Q: The target is a bacterial PIN domain protein: MILIDSCGWLEFLADGPLAEDFAPYFKKPEEILTPAIVIYEVTKKIWQEQGKEKALLIAAQMQQTKIVPLDINLALGAAEVAIRYGLPMADAIIYATGSAFGCRVVTSDQHFKDLPGVIYFAK

The starting nanobody, numbered sequentially, is: QVQLQESGGGLVQAGGSLRLSCAVSGSTAIFPNMGWYRQAPGKQREFVASIKFIGSTDYRDSVKGRFTISRDNAKNTVYLQMNSLKPEDTAVYYCNARLSRGSSPSDENNYWGQGTQVTVSS

Backbone model:
Amino acid sequence: MILIDSCGWLEFLADGPLAEDFAPYFKKPEEILTPAIVIYEVTKKIWQEQGKEKALLIAAQMQQTKIVPLDINLALGAAEVAIRYGLPMADAIIYATGSAFGCRVVTSDQHFKDLPGVIYFAK
Amino acid sequence: QVQLQESGGGLVQAGGSLRLSCAVSGSTAIFPNMGWYRQAPGKQREFVASIKFIGSTDYRDSVKGRFTISRDNAKNTVYLQMNSLKPEDTAVYYCNARLSRGSSPSDENNYWGQGTQVTVSS
Repeated sequence: MILIDSCGWLEFLADGPLAEDFAPYFKKPEEILTPAIVIYEVTKKIWQEQGKEKALLIAAQMQQTKIVPLDINLALGAAEVAIRYGLPMADAIIYATGSAFGCRVVTSDQHFKDLPGVIYFAK
Repeated sequence: QVQLQESGGGLVQAGGSLRLSCAVSGSTAIFPNMGWYRQAPGKQREFVASIKFIGSTDYRDSVKGRFTISRDNAKNTVYLQMNSLKPEDTAVYYCNARLSRGSSPSDENNYWGQGTQVTVSS
């Protein structure tokens, strides 16, 4: 099980410059762990750029993965990592969710660079 | 195992139309890029059209305005509507699905169908 950050989803779906780096992690969507906030971030971005219909289609495709809602234990863990590492709210929730499930976070977001348990791709 | 199955090929007179279909089976993978290539006897396989999962299409210059690529994600199927066909369009048409931009034909992220023959008589 691995956690793919919102930027990884967007790069893969758009076939962007980093899509090749993320592609191996998309071969088995059932082995992807997806915090519900990642669906929010991907859906919002696609809705803004491509419209509602495509955004909802993509959100439906993401449901092939293991979806993890934010619960109390994850919220407390996110608060701790936000203070410890200086992470914005969404990144802290994503990182805490990955940690709680023993998943590596796959990302190109610099906020995660050099954090333990992160697979980071620089642009 | 990912399997791509083309259909809709055949013999048509110049100026006619055909609609090719390609169904993807044997995988839950999301394919950000799907497309069509073609190969005439004695020539290299060439790009015809591609469609990304999120919106954009691209076409070979010689088919722009005549061919339209589309995809139905609910059926996991890609289509090529070919109008105003010319004898020069005669080829085997191959469906392609990619997990990445990898360029190698043997790349494990790059899947091909068996091909469907399109023959345009003058």

A: All structures and binding effects discussed here are computed, not measured.

Q: Imagine replacing binder Phe53, in CDR2, with Trp. How does affinity compare?

A: It is predicted to be much higher. Phe packs against target Leu13, Ile58 and Gln61; Trp trades Gln61 for Ile46 and Lys54. Neighboring binder Ile54 gains a backbone hydrogen bond to target Lys54, though it and binder Pro32 lose some packing. The larger ring probably fills this hydrophobic patch better. This mutant becomes the parent.

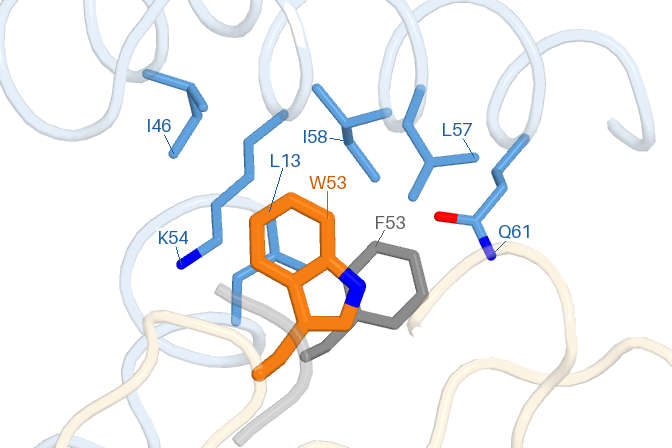
Phe53 to Trp near target Leu13, Ile46, Lys54 and Ile58, with the old side chain gray, the new orange and target residues blue. Throughout, dashed lines are the polar contacts of just the one model drawn; the text goes by what most predictions agree on, which may be fewer bonds.

Q: Is binder Lys52 to His, also in CDR2, a gain, a loss or neutral?

A: A large predicted loss. His keeps Lys's contact with target Asp15 and adds Ala14, but binder Asn33 loses its hydrogen bond to Asp15, and binder Ile54 leaves Ala14. A rigid ring may crowd its neighbors here.

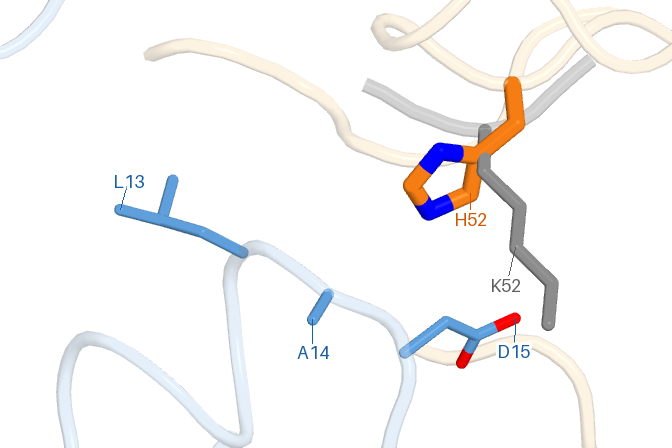
Lys52 to His beside target Ala14 and Asp15.

Q: Would binder Trp53 to Glu, with Leu99 to Trp in CDR3, compromise the hold?

A: Yes, severely, the predictions say. In the parent, Trp53 fills the hydrophobic patch and Leu99 meets target Phe12 and Lys27; the mutant has no reliable bound arrangement. Burying a charge at 53 is probably costly, though either replacement could be responsible.

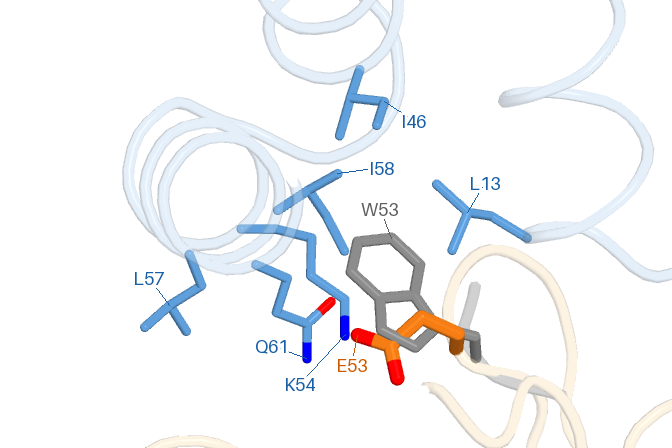
Trp53 to Glu among target Leu13, Ile46 and Ile58.

Q: True or false: binder Trp53 to Ser, with Glu108 to Ser in CDR3, favors binding.

A: False; it is predicted to disfavor binding strongly, and the placement becomes uncertain. Glu108 only grazes target Lys27 in the parent, so losing Trp's broad nonpolar surface is the likelier cause.

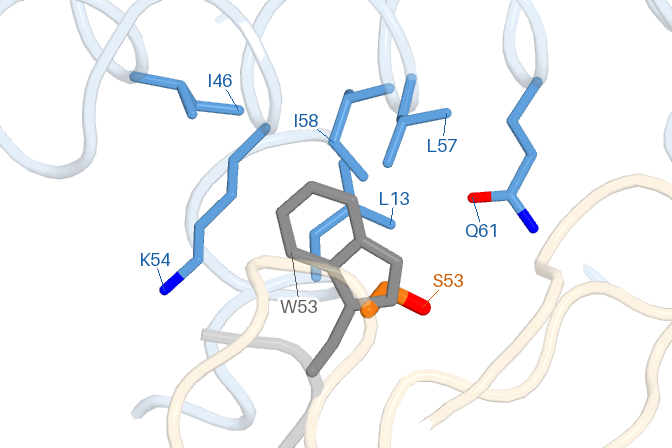
Trp53 to Ser near target Leu13, Ile46 and Ile58.

Q: What happens to affinity with binder Trp53 to Leu and Ile54 to Arg?

A: Predicted affinity falls sharply. Leu reaches only target Ile58 and Gln61. Arg packs on target Leu13, Ile46, Gln50 and Ile58 and hydrogen-bonds to Gln50, but Ile's backbone bond to target Lys54 is gone. CDR1 also shifts, with binder Thr28 leaving target Gln64 for Pro29 and Glu30. Arg seems a poor substitute in the space Trp vacates.

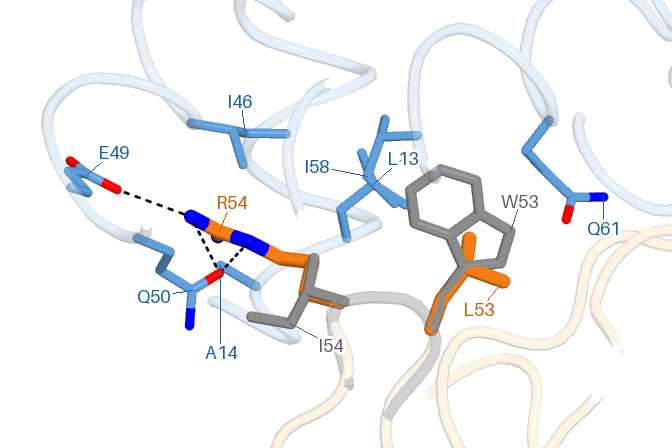
Trp53 to Leu and Ile54 to Arg near target Leu13, Ile46, Gln50 and Ile58, with the old binder laid onto the new pose.

Q: How would you label binder Lys52 to Ala, with Asn109 to Ser in CDR3?

A: A predicted gain. Where Lys rests on target Asp15, Ala just brushes Leu13, Ala14 and Asp15. Ser109 skims target Lys27, where Asn has no stable contact. Binder Ile54 gains packing and a backbone-to-backbone hydrogen bond with target Leu13, and Trp53 exchanges target Ile46 for Leu57, while binder Ile30 and Ser100 lose some packing. A smaller residue 52 may let CDR2 settle closer, but neither replacement is tested alone. Both carry forward.

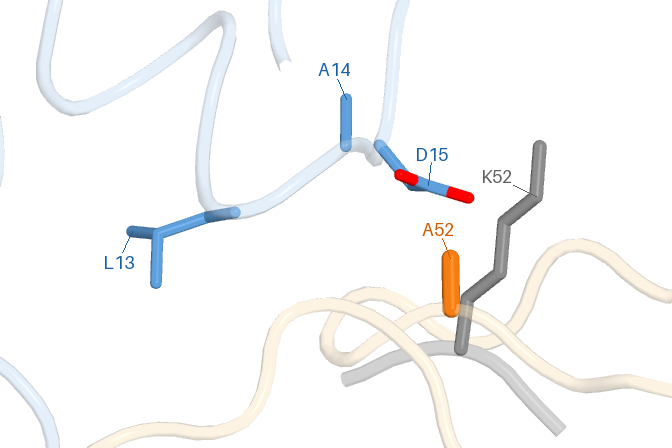
Lys52 to Ala beside target Leu13, Ala14 and Asp15.

Q: Do binder Pro32 to Val in CDR1 and Gly55 to Tyr in CDR2 weaken the grip?

A: Yes, the predicted grip is far weaker, with no dependable pose. In the parent, Pro32 lies against target Phe12 and Gly55 grazes target Lys54. Both residue types can shape loops, so either replacement might distort the binding surface.

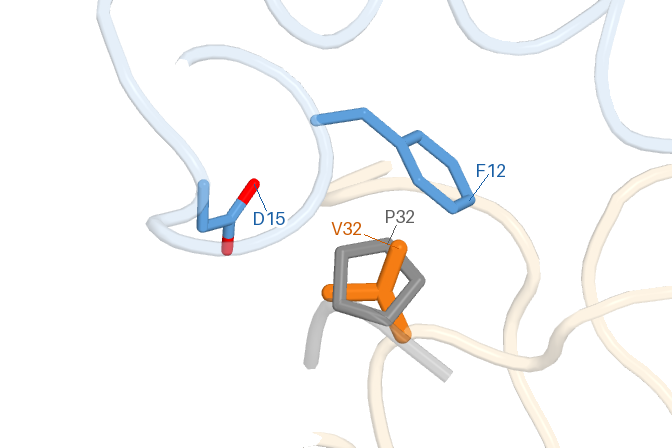
Pro32 to Val near target Phe12 and Asp15.

Q: True or false: binder Ile54 to Val with Leu99 to Met helps binding.

A: True, as modelled. Val keeps Ile's backbone bonds to target Leu13 and Lys54 and its packing on Leu13 and Ala14, and adds Gln50. Flexible Met reaches target Phe26 and Lys27, whereas Leu meets Phe12. Binder Trp53 also regains target Ile46. The nonpolar fit seems improved, though the credit cannot be divided. This is the new parent.

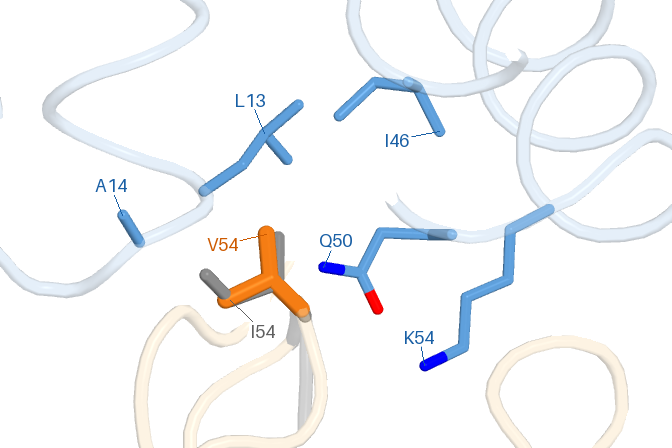
Ile54 to Val near target Leu13, Ala14, Gln50 and Lys54.

Q: Suppose only binder Asp107, in CDR3, changes to Asn. How does affinity compare?

A: It is expected to be much lower, and no trustworthy pose emerges. Asp only skims target Lys27. Its charge might attract that lysine or support the loop, but so light a contact does not explain the size of the drop.

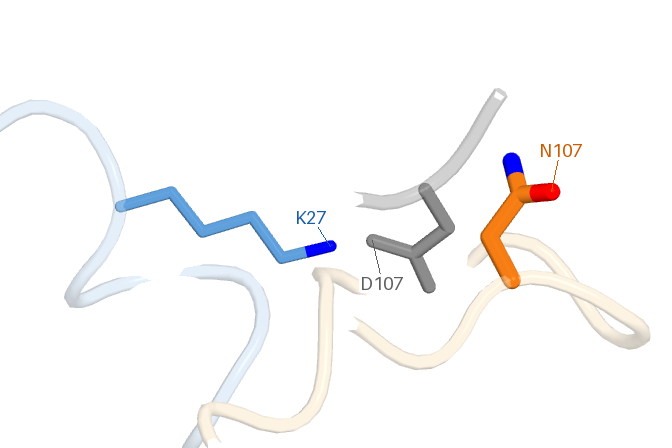
Asp107 to Asn near target Lys27, with the mutant laid onto the parent's pose.

Q: Gain, loss or neutral for binder Ser109 to Gln?

A: A large computed loss, with the binder's position unresolved. Ser hardly meets target Lys27, so the contacts offer little explanation; the longer side chain might disturb CDR3.

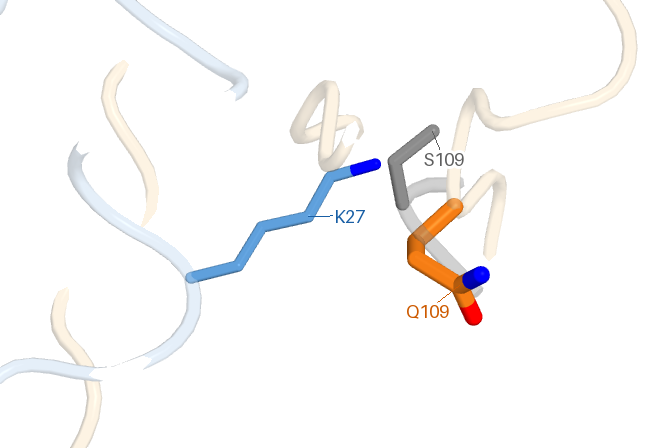
Ser109 to Gln near target Lys27, with the mutant laid onto the parent's pose.

Q: Would binder Pro32 to Ser with Gly55 to Lys loosen the hold?

A: Yes, greatly, according to the prediction. Ser keeps Pro's contact with target Phe12 but not Asp15. Lys55 makes a backbone hydrogen bond to target Gln50, which Gly lacks, but binder Val54 loses its bond to target Lys54. Altered loop geometry may be the cost.

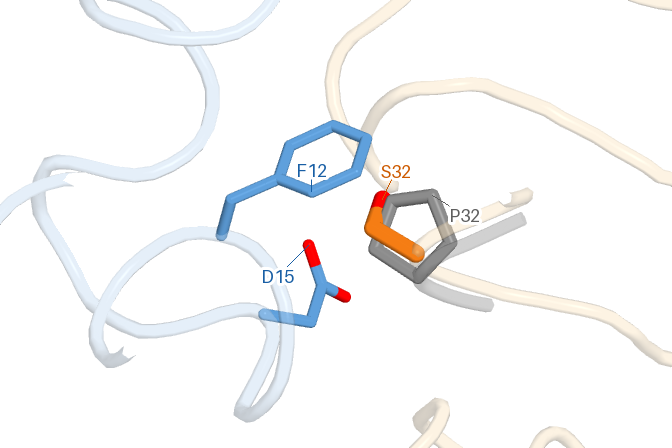
Pro32 to Ser beside target Phe12 and Asp15.

Q: True or false: binder Pro32 to Glu with Met99 to Leu favors binding.

A: False; predicted binding is far poorer, with no credible pose. The replacements remove Pro from target Phe12 and Asp15, and Met from Phe26 and Lys27. Leu99 is tolerated in earlier parents, so suspicion falls on Glu, whose charge would sit near Asp15.

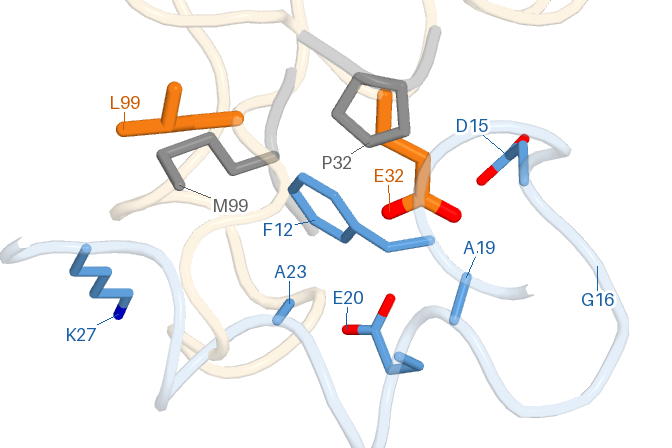
Pro32 to Glu and Met99 to Leu near target Phe12, Asp15 and Lys27, with the mutant laid onto the parent's pose.

Q: Picture binder Pro32 to Thr with Val54 to Phe. Where does affinity go?

A: Far down, in the prediction, and the binder finds no convincing placement. Phe may be too bulky for Val's spot against target Leu13, Ala14 and Gln50, while Thr lacks the ring that Pro lays on target Phe12. Either could be the cause.

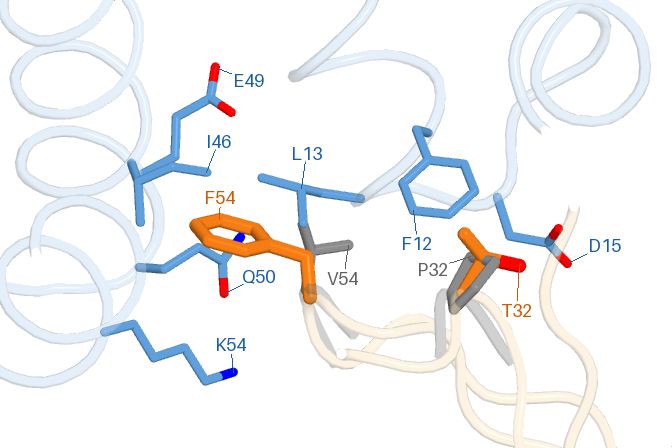
Pro32 to Thr and Val54 to Phe near target Phe12, Leu13 and Gln50, with the mutant laid onto the parent's pose.

Q: Which label fits binder Thr28 to Gly in CDR1, with Ala52 to Gly?

A: A large predicted loss. Gly28 still hydrogen-bonds to target Gln64, using its backbone, but Gly52 loses Ala's packing on target Ala14. Binder Trp53 loses its backbone bond to target Leu13 and its contact with Leu57. Despite some new CDR3 packing, two glycines may leave the loops too slack.

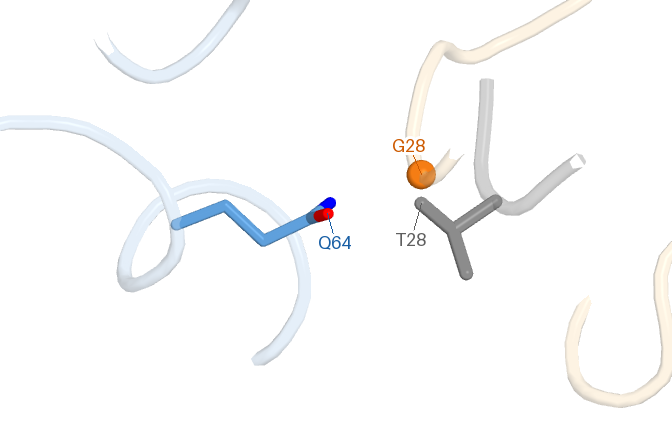
Thr28 to Gly beside target Gln64.

Q: Does binder Gly102 to Val, in CDR3, compromise the hold?

A: Unlikely; the predicted hold stays about the same. Gly brushes target Glu20, and Val forms a backbone hydrogen bond to it, apparently with little net benefit. The parent keeps Gly.

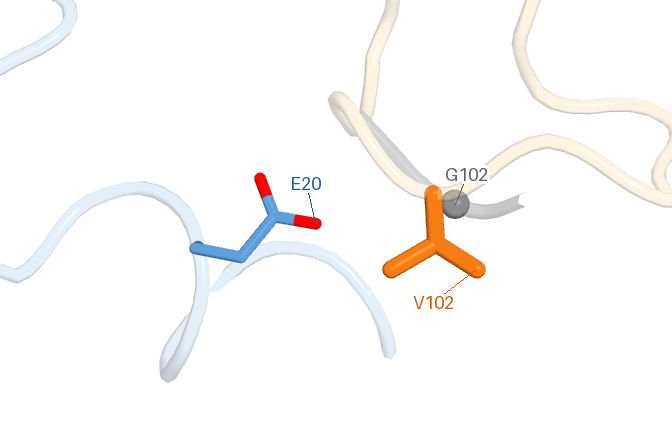
Gly102 to Val beside target Glu20.

Q: True or false: binder Asp107 to Gly promotes binding.

A: False; it is predicted to weaken binding. The faint contact with target Lys27 disappears, though binder Met99 gains target Phe12. Asn and Gly both remove a negative charge, which suggests that the charge matters.

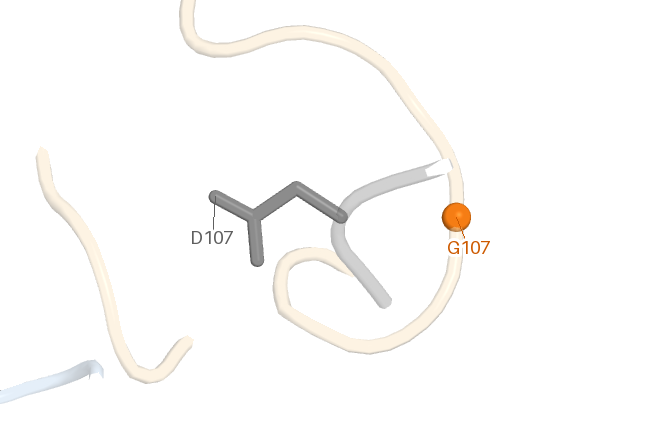
Asp107 to Gly, with the old binder laid onto the new pose and no target residue close enough to draw.

Q: Imagine binder Arg98, in CDR3, replaced by Lys. How does affinity compare?

A: Predicted affinity is much lower, with no reliable pose. Arg forms a salt bridge with target Asp15. Lys keeps the charge, so Arg's reach and forked hydrogen-bonding group probably matter.

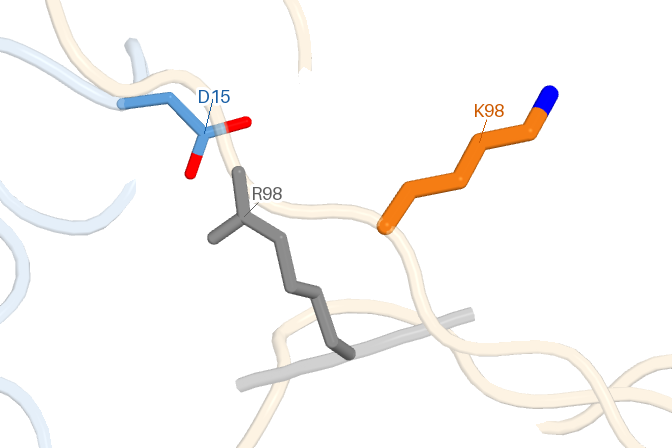
Arg98 to Lys beside target Asp15.

Q: Which design comes out best overall?

A: The one carrying Ala52, Trp53, Val54, Met99 and Ser109, predicted to bind far better than the start, with a confidently modelled interface: QVQLQESGGGLVQAGGSLRLSCAVSGSTAIFPNMGWYRQAPGKQREFVASIAWVGSTDYRDSVKGRFTISRDNAKNTVYLQMNSLKPEDTAVYYCNARMSRGSSPSDESNYWGQGTQVTVSS

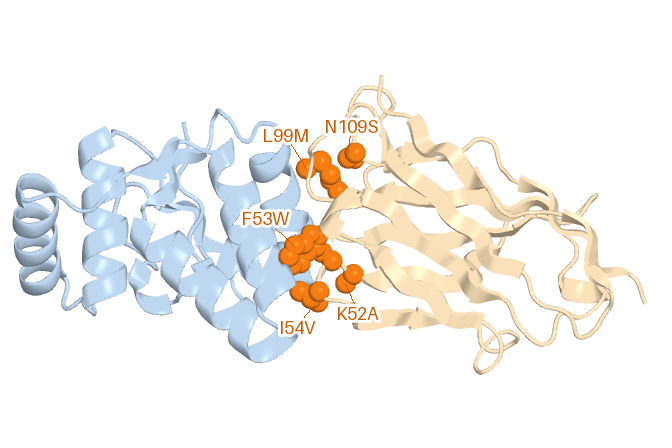
The final complex, with the target pale blue, the binder pale orange and side chains that differ from the start as orange spheres.

Q: What does this target want from a binder?

A: The predictions favor a large aromatic residue at binder position 53, covering target Leu13, Ile46, Leu57 and Ile58. Beside it, they favor small Ala52 and compact, nonpolar Val54, with the CDR2 backbone bonded to target Leu13 and Lys54. Target Asp15 is met by binder Asn33, Arg98 and Arg101, target Phe12 by binder Ile30 and Pro32, and target Phe26 and Lys27 by binder Met99.

They disfavor His52, Lys98, Gln109 and uncharged replacements for Asp107. Shrinking Trp53, enlarging residue 54, or replacing Pro32 or Gly55 also looks unfavorable, although that evidence comes only from paired replacements.